# Replacements in a minibinder against S-(hydroxymethyl)glutathione synthase

The target, S-(hydroxymethyl)glutathione synthase from Bacilli: MLKGSCLCKAVTYTLDEELSELVFCHCSFCRKATASAYTVNAKVSSKNLVLHGKEKLVTYSSSPGKQRYYCQNCHSQIFTVQENIPEVCALKLGTIDECNQNLQTIPKRHIFQDPAFSWLLDK

The starting binder, 77 residues long: LDDILKEFFGDYDSEHAKEAMRAVLKKQVKKYAKRKGLGDKLKVKDYSKEELREIIRENKPHFIEVLSDFMVESVKG

Structure prediction before any mutation:
Amino acid sequence: MLKGSCLCKAVTYTLDEELSELVFCHCSFCRKATASAYTVNAKVSSKNLVLHGKEKLVTYSSSPGKQRYYCQNCHSQIFTVQENIPEVCALKLGTIDECNQNLQTIPKRHIFQDPAFSWLLDK
Amino acid sequence: LDDILKEFFGDYDSEHAKEAMRAVLKKQVKKYAKRKGLGDKLKVKDYSKEELREIIRENKPHFIEVLSDFMVESVKG
């Protein structure tokens, strides 16, 4: 069982699915969409993600066919969807409140790292 | 179409990824035509390969963020 929420708690969710991989995406759009070094993502089945307060979500189409879902009040990004595979979504794991699975042990992959922004990574 | 995208982003095996990447290019071609006043060149087929390479270079971040949803390896550039 995984549970999460936006900052203001107007949108909450549960996920009935074990995560298989964490993806750290460093691309510029992920950085700008969160004002951070990367997004941390898990690809999950949309049917297993149960949202409460989903009427409080707004979307931004950052590129053709891609929708980023945010809380309209606090602007936390909860997930993104590629419209041609709506049965899956990318859950933004910075929104987790609790998780019964040990996430320390699952595979982690960094994608689209940019050496010009390595200073964002405390090394 | 897929060949030129492969030049920039490598081989991604998913048909859904190929479809999504082609959709980005089609949109960027229309935006390029509008910006350059090329009202009759609205389709990918209306452009040379070198013109398409330029459009892709100018809009690389859009392709990258779309590709990220298919969990493909980073393209070194």

The site spanned several strands of the target and their neighboring loops, along with a helix bearing Phe29. It offered basic side chains (Lys43, Lys66, Arg68, Arg109), neutral polar ones (Ser62, Ser63, Thr80, Gln82, Asn84) and nonpolar ones (Pro64, Ile85, Val88, Phe112). The binder met it mainly through helix 3, with some contacts from helix 2.

All structures and binding effects here were predicted by computer, and none was measured. Each mutant was compared with the parent sequence, meaning the best design up to that point.

## Alanine 23 to serine and glutamate 65 to leucine

The binder's Ala23, in helix 2, only grazed target Pro64. Its Glu65, in helix 3, lay against target Phe29, hydrogen-bonded to Ser62 and Ser63, and formed salt bridges with Lys66 and Arg68. The pair was strongly disfavored by the calculation, and the mutant could not be placed reliably. Losing the carboxylate was a plausible cause, although the two replacements were not separated.

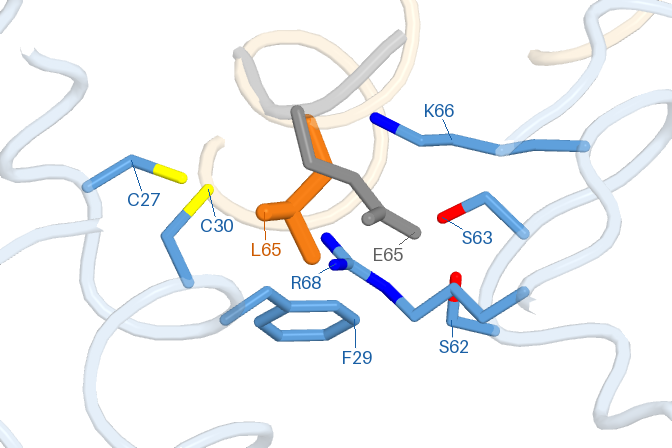
Glutamate 65 to leucine, overlaid on the parent's pose, with the old side chain gray, the new one orange, and target residues including Phe29, Lys66 and Arg68 blue. These views use one predicted model apiece and draw its polar contacts as dashes; the discussion ignores those that don't recur across predictions.

## Glutamate 73 to arginine

In binder helix 3, Glu73 made only glancing contact with target Arg109. Reversing its charge left predicted binding about the same. Arginine merely brushed target Glu21 and Arg109, so probably neither side chain was engaged enough for its charge to matter.

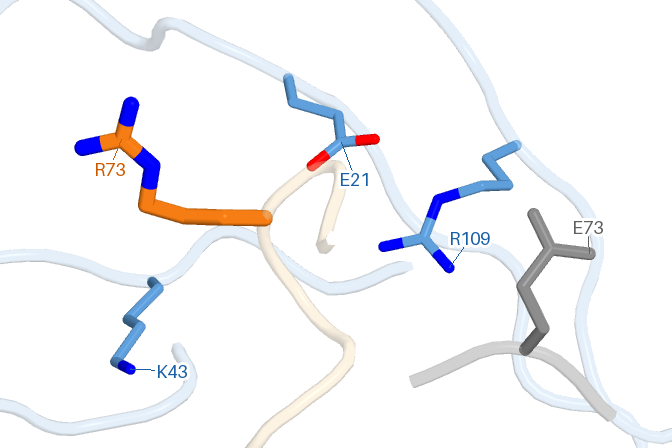
Glutamate 73 to arginine near target Glu21, Lys43 and Arg109, with the parent overlaid on the mutant's pose.

## Glutamate 65 to phenylalanine

An aromatic ring replaced the binder carboxylate that paired with target Lys66 and Arg68 beside Phe29. The result was a large predicted loss, with no dependable bound arrangement. Any packing the ring might have offered apparently could not make up for the salt bridges and hydrogen bonds.

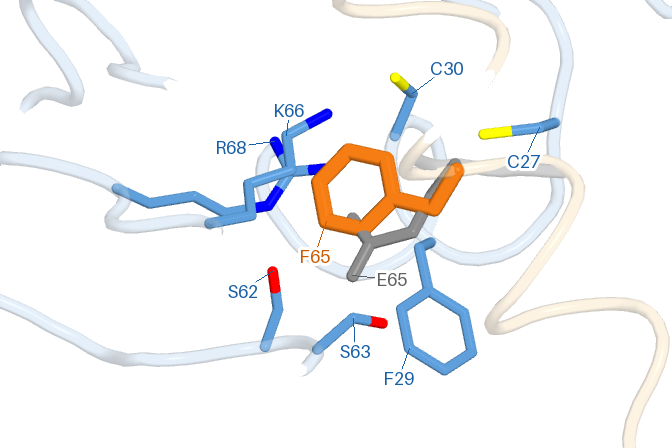
Glutamate 65 to phenylalanine, overlaid on the parent's pose, among target Phe29, Lys66 and Arg68.

## Isoleucine 64 to valine

Ile64, in binder helix 3, rested against target Phe112. The calculation was essentially indifferent to shortening it. Valine still reached the same ring, suggesting that the extra carbon of isoleucine contributed little.

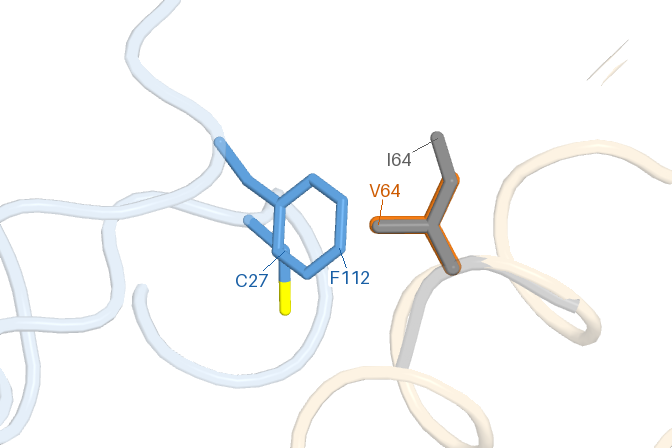
Isoleucine 64 to valine beside target Cys27 and Phe112.

## Histidines 16 and 62 to glutamate

The binder's His16, in helix 2, touched target Ile85 and hydrogen-bonded through its backbone to Asn84. Its His62, in helix 3, met target Phe29 and bonded to Ser63 and the Ser62 backbone. Together the replacements were predicted to impair binding. The mutant's placement was uncertain, and neither replacement could be blamed from this result alone.

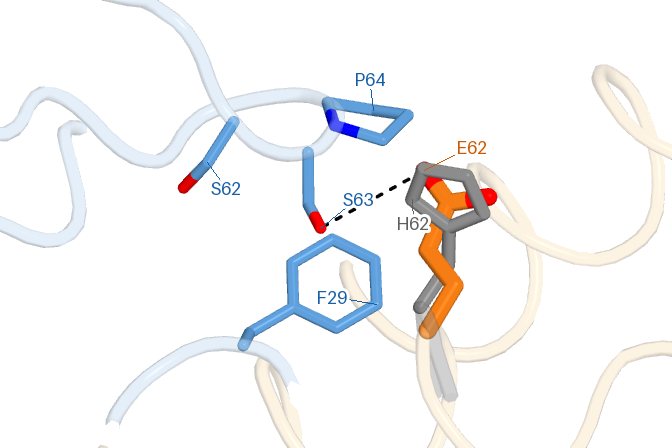
Histidine 62 to glutamate with target Phe29, Ser62, Ser63 and Pro64.

## Alanine 23 and glutamate 65 to glycine

This mutant removed a binder methyl group near target Pro64 and the acid that bridged to target Lys66 and Arg68. It was heavily disfavored by the calculation, and no credible complex emerged. The missing salt bridges may have been responsible, and flexible glycines could also have loosened both helices.

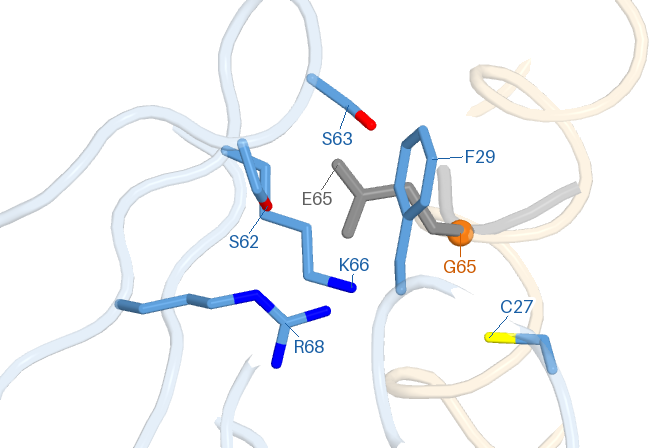
Glutamate 65 to glycine with target Ser62, Ser63, Lys66 and Arg68.

## Glutamate 19 to leucine

From binder helix 2, Glu19 hydrogen-bonded to target Asn84. Predicted binding hardly moved. Leucine only skimmed target Asn84 and Ile85, while binder His16 traded its bond to target Asn84 for one to Glu87. The original bond was probably dispensable, or offset by such rearrangements.

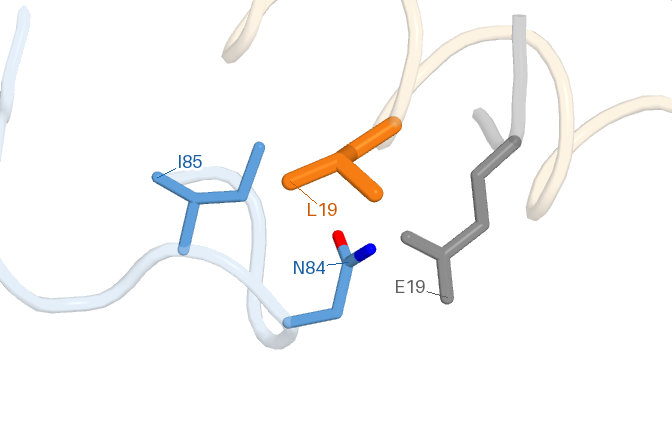
Glutamate 19 to leucine beside target Asn84 and Ile85.

## Glutamate 73 to phenylalanine

The parent sequence was still the starting binder, whose Glu73 scarcely reached target Arg109. This replacement brought a large predicted gain and was carried forward.

Phe73 settled among target Lys43, Gln82, Ile85, Val88, Cys89 and Ala90, and its backbone hydrogen-bonded to Lys43. Nearby, binder Val72 gained packing against target Asn41 and Ala42, and binder Asp69 gained a bond to target Thr80. The ring likely covered a largely nonpolar patch that neither glutamate nor arginine had used, securing this end of the helix.

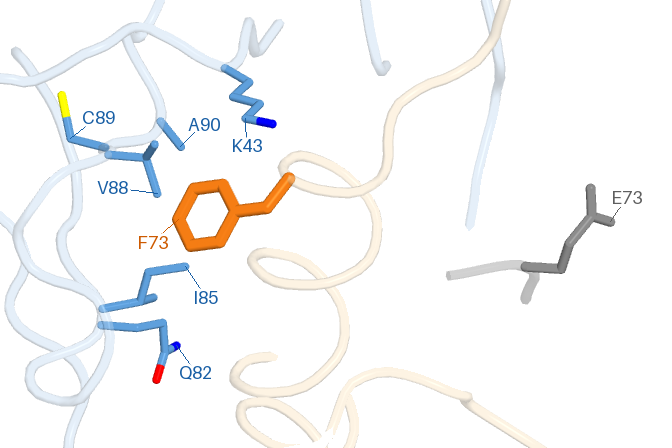
Glutamate 73 to phenylalanine among target Lys43, Ile85, Val88 and Ala90, with the parent overlaid on the mutant's pose.

## Glutamate 65 to histidine

In the new parent sequence, Glu65 still paired with target Lys66 and Arg68 and bonded to Ser62. Histidine was predicted to impair binding severely. It kept the packing and hydrogen-bonded to both target serines, 62 and 63, but formed neither salt bridge. This suggested that hydrogen bonds could not stand in for negative charge.

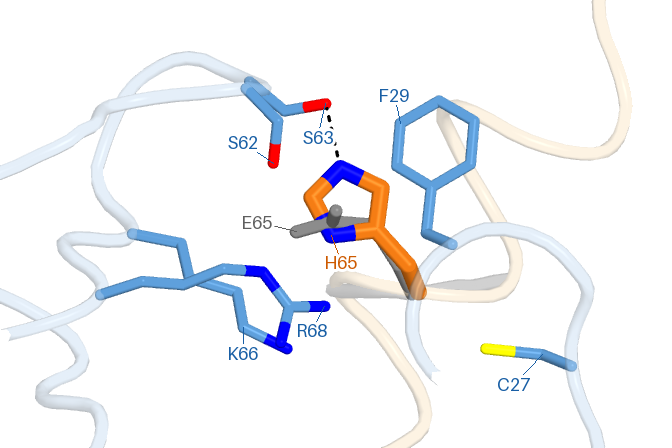
Glutamate 65 to histidine with target Ser62, Ser63, Lys66 and Arg68.

## Glutamate 65 to tyrosine

A phenol took the place of the binder acid that engaged target Ser62, Lys66 and Arg68. A large predicted loss followed. Tyrosine lay against target Phe29, Cys30 and Lys66 and hydrogen-bonded to Arg68, but a neutral hydroxyl was presumably a poor partner for two positive charges.

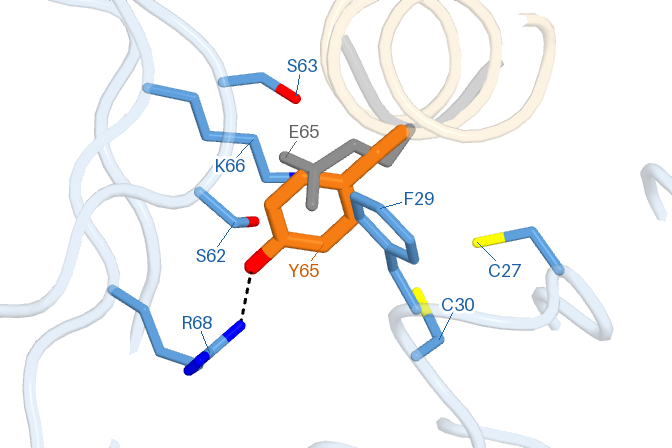
Glutamate 65 to tyrosine with target Phe29, Cys30, Lys66 and Arg68.

## Glutamate 65 to isoleucine

Here the binder's partner for target Lys66 and Arg68 became a branched hydrocarbon. The mutant was strongly disfavored by the calculation. No trustworthy pose was available to inspect, but the result again fitted a need for negative charge.

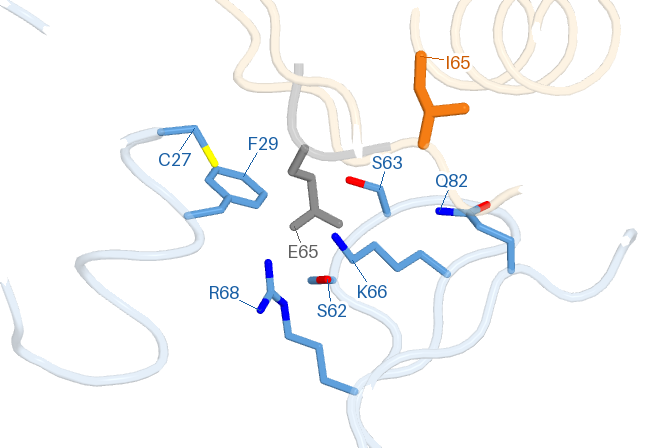
Glutamate 65 to isoleucine, overlaid on the parent's pose, near target Phe29, Lys66 and Arg68.

## Histidine 16 to serine

The binder's His16 lay against target Asn84 and Ile85 and bonded to Asn84 through both backbone and side chain. The replacement was roughly neutral in the calculation. Serine kept only the bond from its own backbone, implying that the ring's contacts were not essential.

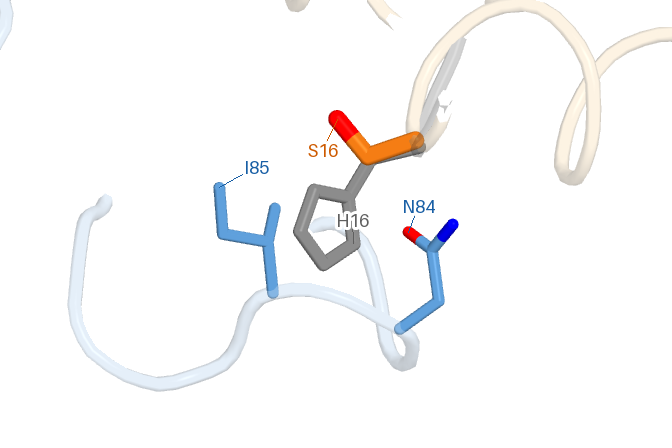
Histidine 16 to serine beside target Asn84 and Ile85.

## Isoleucine 64 to glutamate

This replacement put an acid where binder Ile64 touched target Phe112. It was predicted to improve binding and joined the parent sequence. Glutamate kept the Phe112 contact, while binder Lys76 lost its contacts with target Glu21 and the like-charged Arg109. That shift had also accompanied the neutral Ser16 mutant, so the contacts did not explain the gain.

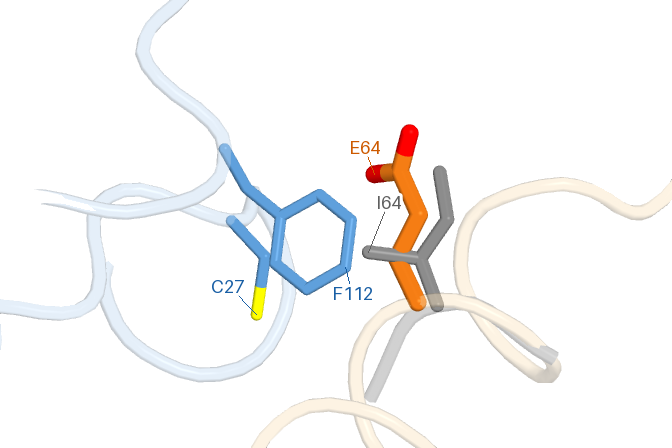
Isoleucine 64 to glutamate beside target Cys27 and Phe112.

## Glutamate 65 to aspartate and valine 75 to proline

The binder's Glu65 bonded to target Ser62, Ser63, Lys66 and Arg68, while its Val75, in the loop after helix 3, leaned on target Glu21 and Lys43. The pair was favored by the calculation, and both replacements were carried forward.

Aspartate preserved the salt bridges and bonds to both serines, whereas proline only grazed target Arg109. New hydrogen bonds joined the binder's Val66 backbone to target Gln82 and binder Ser68 to target Lys66. A shorter acid may have drawn the helix closer, or proline may have stiffened the tail; neither was tested alone.

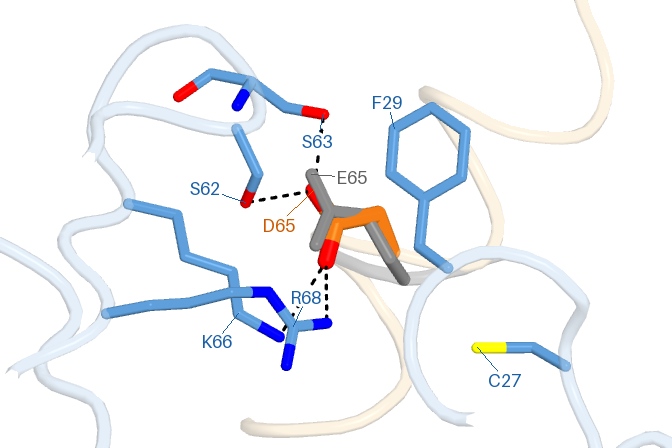
Glutamate 65 to aspartate with target Ser62, Ser63, Lys66 and Arg68.

## Aspartate 69 to leucine

Asp69, one turn along binder helix 3 from position 65, formed a salt bridge with target Lys66 and hydrogen bonds with Thr80 and Gln82. Leucine gave a predicted loss. It touched target Lys66, Val81 and Gln82 without those polar bonds, the likely cost. Binder His16 also lost its hold on target Asn84.

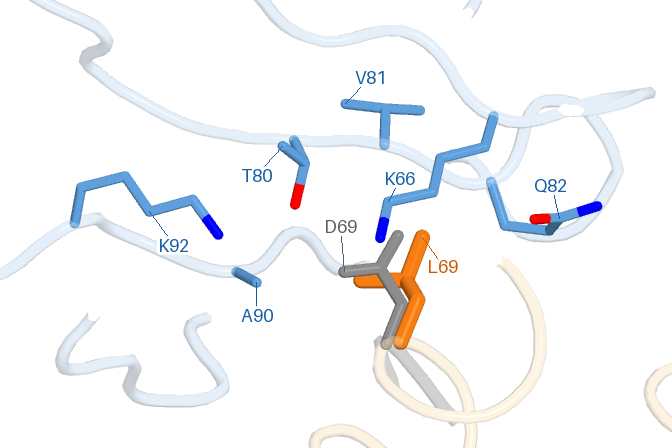
Aspartate 69 to leucine with target Lys66, Thr80, Val81 and Gln82.

## Aspartate 69 to tryptophan

The same binder acid, linked to target Lys66, Thr80 and Gln82, became a bulky indole. This was predicted to impair binding greatly. Tryptophan spread as far as target Ile85 and Val88 and bonded to the Thr80 backbone, but the salt bridge vanished, as did binder His16's contacts with target Asn84. Broader packing apparently could not compensate.

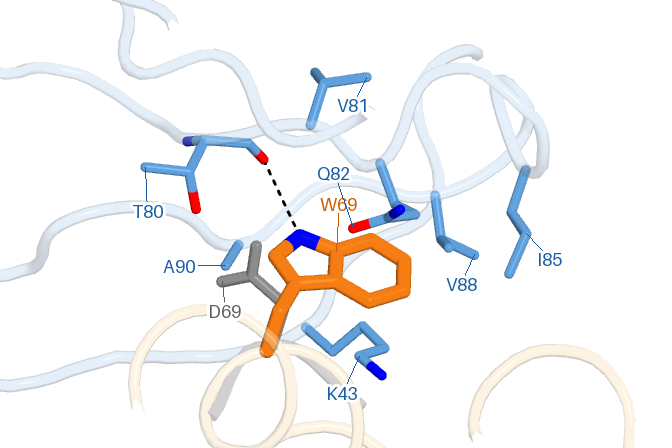
Aspartate 69 to tryptophan with target Thr80, Gln82, Ile85 and Val88.

## Aspartate 65 to tyrosine

The binder's Asp65 now held the salt bridges to target Lys66 and Arg68. Replacing it produced a large predicted loss and left the binding geometry unresolved. As with glutamate, removal of the charge was the simplest explanation.

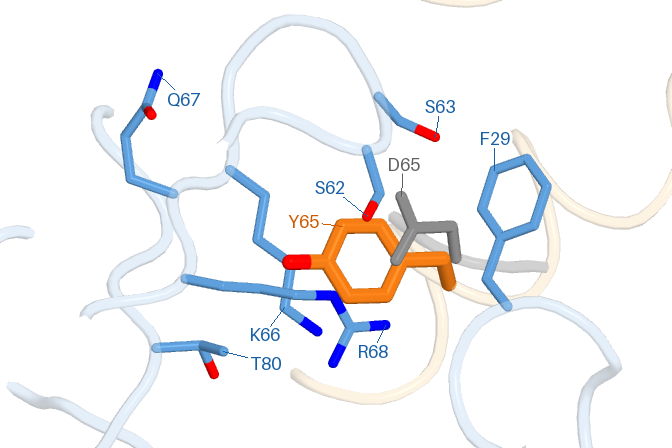
Aspartate 65 to tyrosine near target Phe29, Lys66 and Arg68.

## Glutamate 64 to tyrosine

The binder's Glu64 sat against target Phe112. Tyrosine made no appreciable difference to predicted binding and was not kept. It touched the same ring, and the tie suggested that glutamate's earlier advantage did not specifically require a charge.

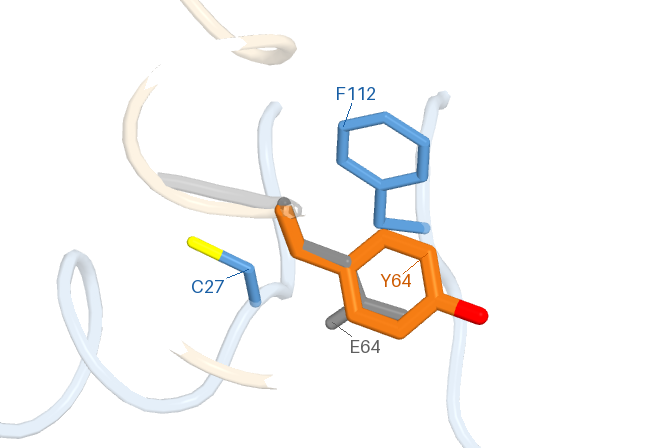
Glutamate 64 to tyrosine beside target Cys27 and Phe112.

## Histidine 16 to glutamate

The binder's His16, in contact with target Asn84 and Ile85, became glutamate, this time on its own. The mutant was disfavored by the calculation. Glutamate kept the backbone bond and packing with Asn84 but lost the side-chain bond and the Ile85 contact. Serine had lost those without penalty in an earlier parent sequence, so the added negative charge was a more plausible cause.

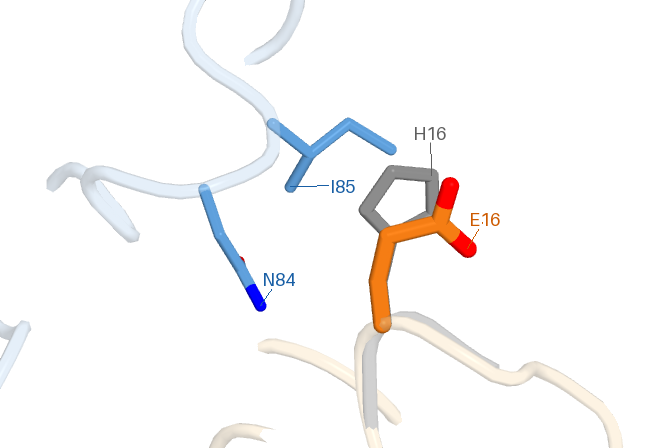
Histidine 16 to glutamate beside target Asn84 and Ile85.

## The resulting design and what the target wants

The best design carried isoleucine 64 to glutamate, glutamate 65 to aspartate, glutamate 73 to phenylalanine and valine 75 to proline. It showed a large predicted gain over the start, with a confidently modelled interface.

Its sequence: LDDILKEFFGDYDSEHAKEAMRAVLKKQVKKYAKRKGLGDKLKVKDYSKEELREIIRENKPHFEDVLSDFMVFSPKG

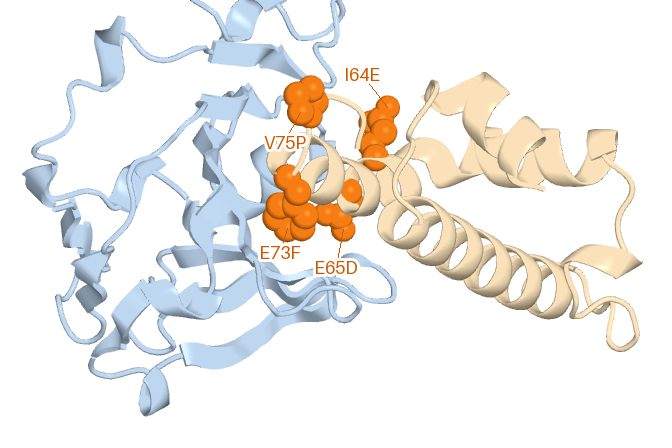
The whole final complex, with the target pale blue, the binder pale orange, and side chains that differ from the start as orange spheres.

The predictions favored a helix presenting two acids followed by an aromatic ring. Binder position 65 needed glutamate or aspartate to face target Lys66 and Arg68, and every mutant without an acid there fared far worse. Position 69 favored aspartate, bonded to target Lys66, Thr80 and Gln82, over leucine or tryptophan. Position 73 favored phenylalanine, lying against target Ile85, Val88, Cys89 and Ala90, over either charged residue tried.

Other binder positions were more forgiving. At 64, beside target Phe112, glutamate was preferred to isoleucine, and tyrosine did about as well as glutamate. Position 19 tolerated leucine, and position 16 tolerated serine but not glutamate. Above all, the predictions argued against trading the salt bridges at 65 and 69 for hydrophobic bulk, even when the larger side chain touched more of the target.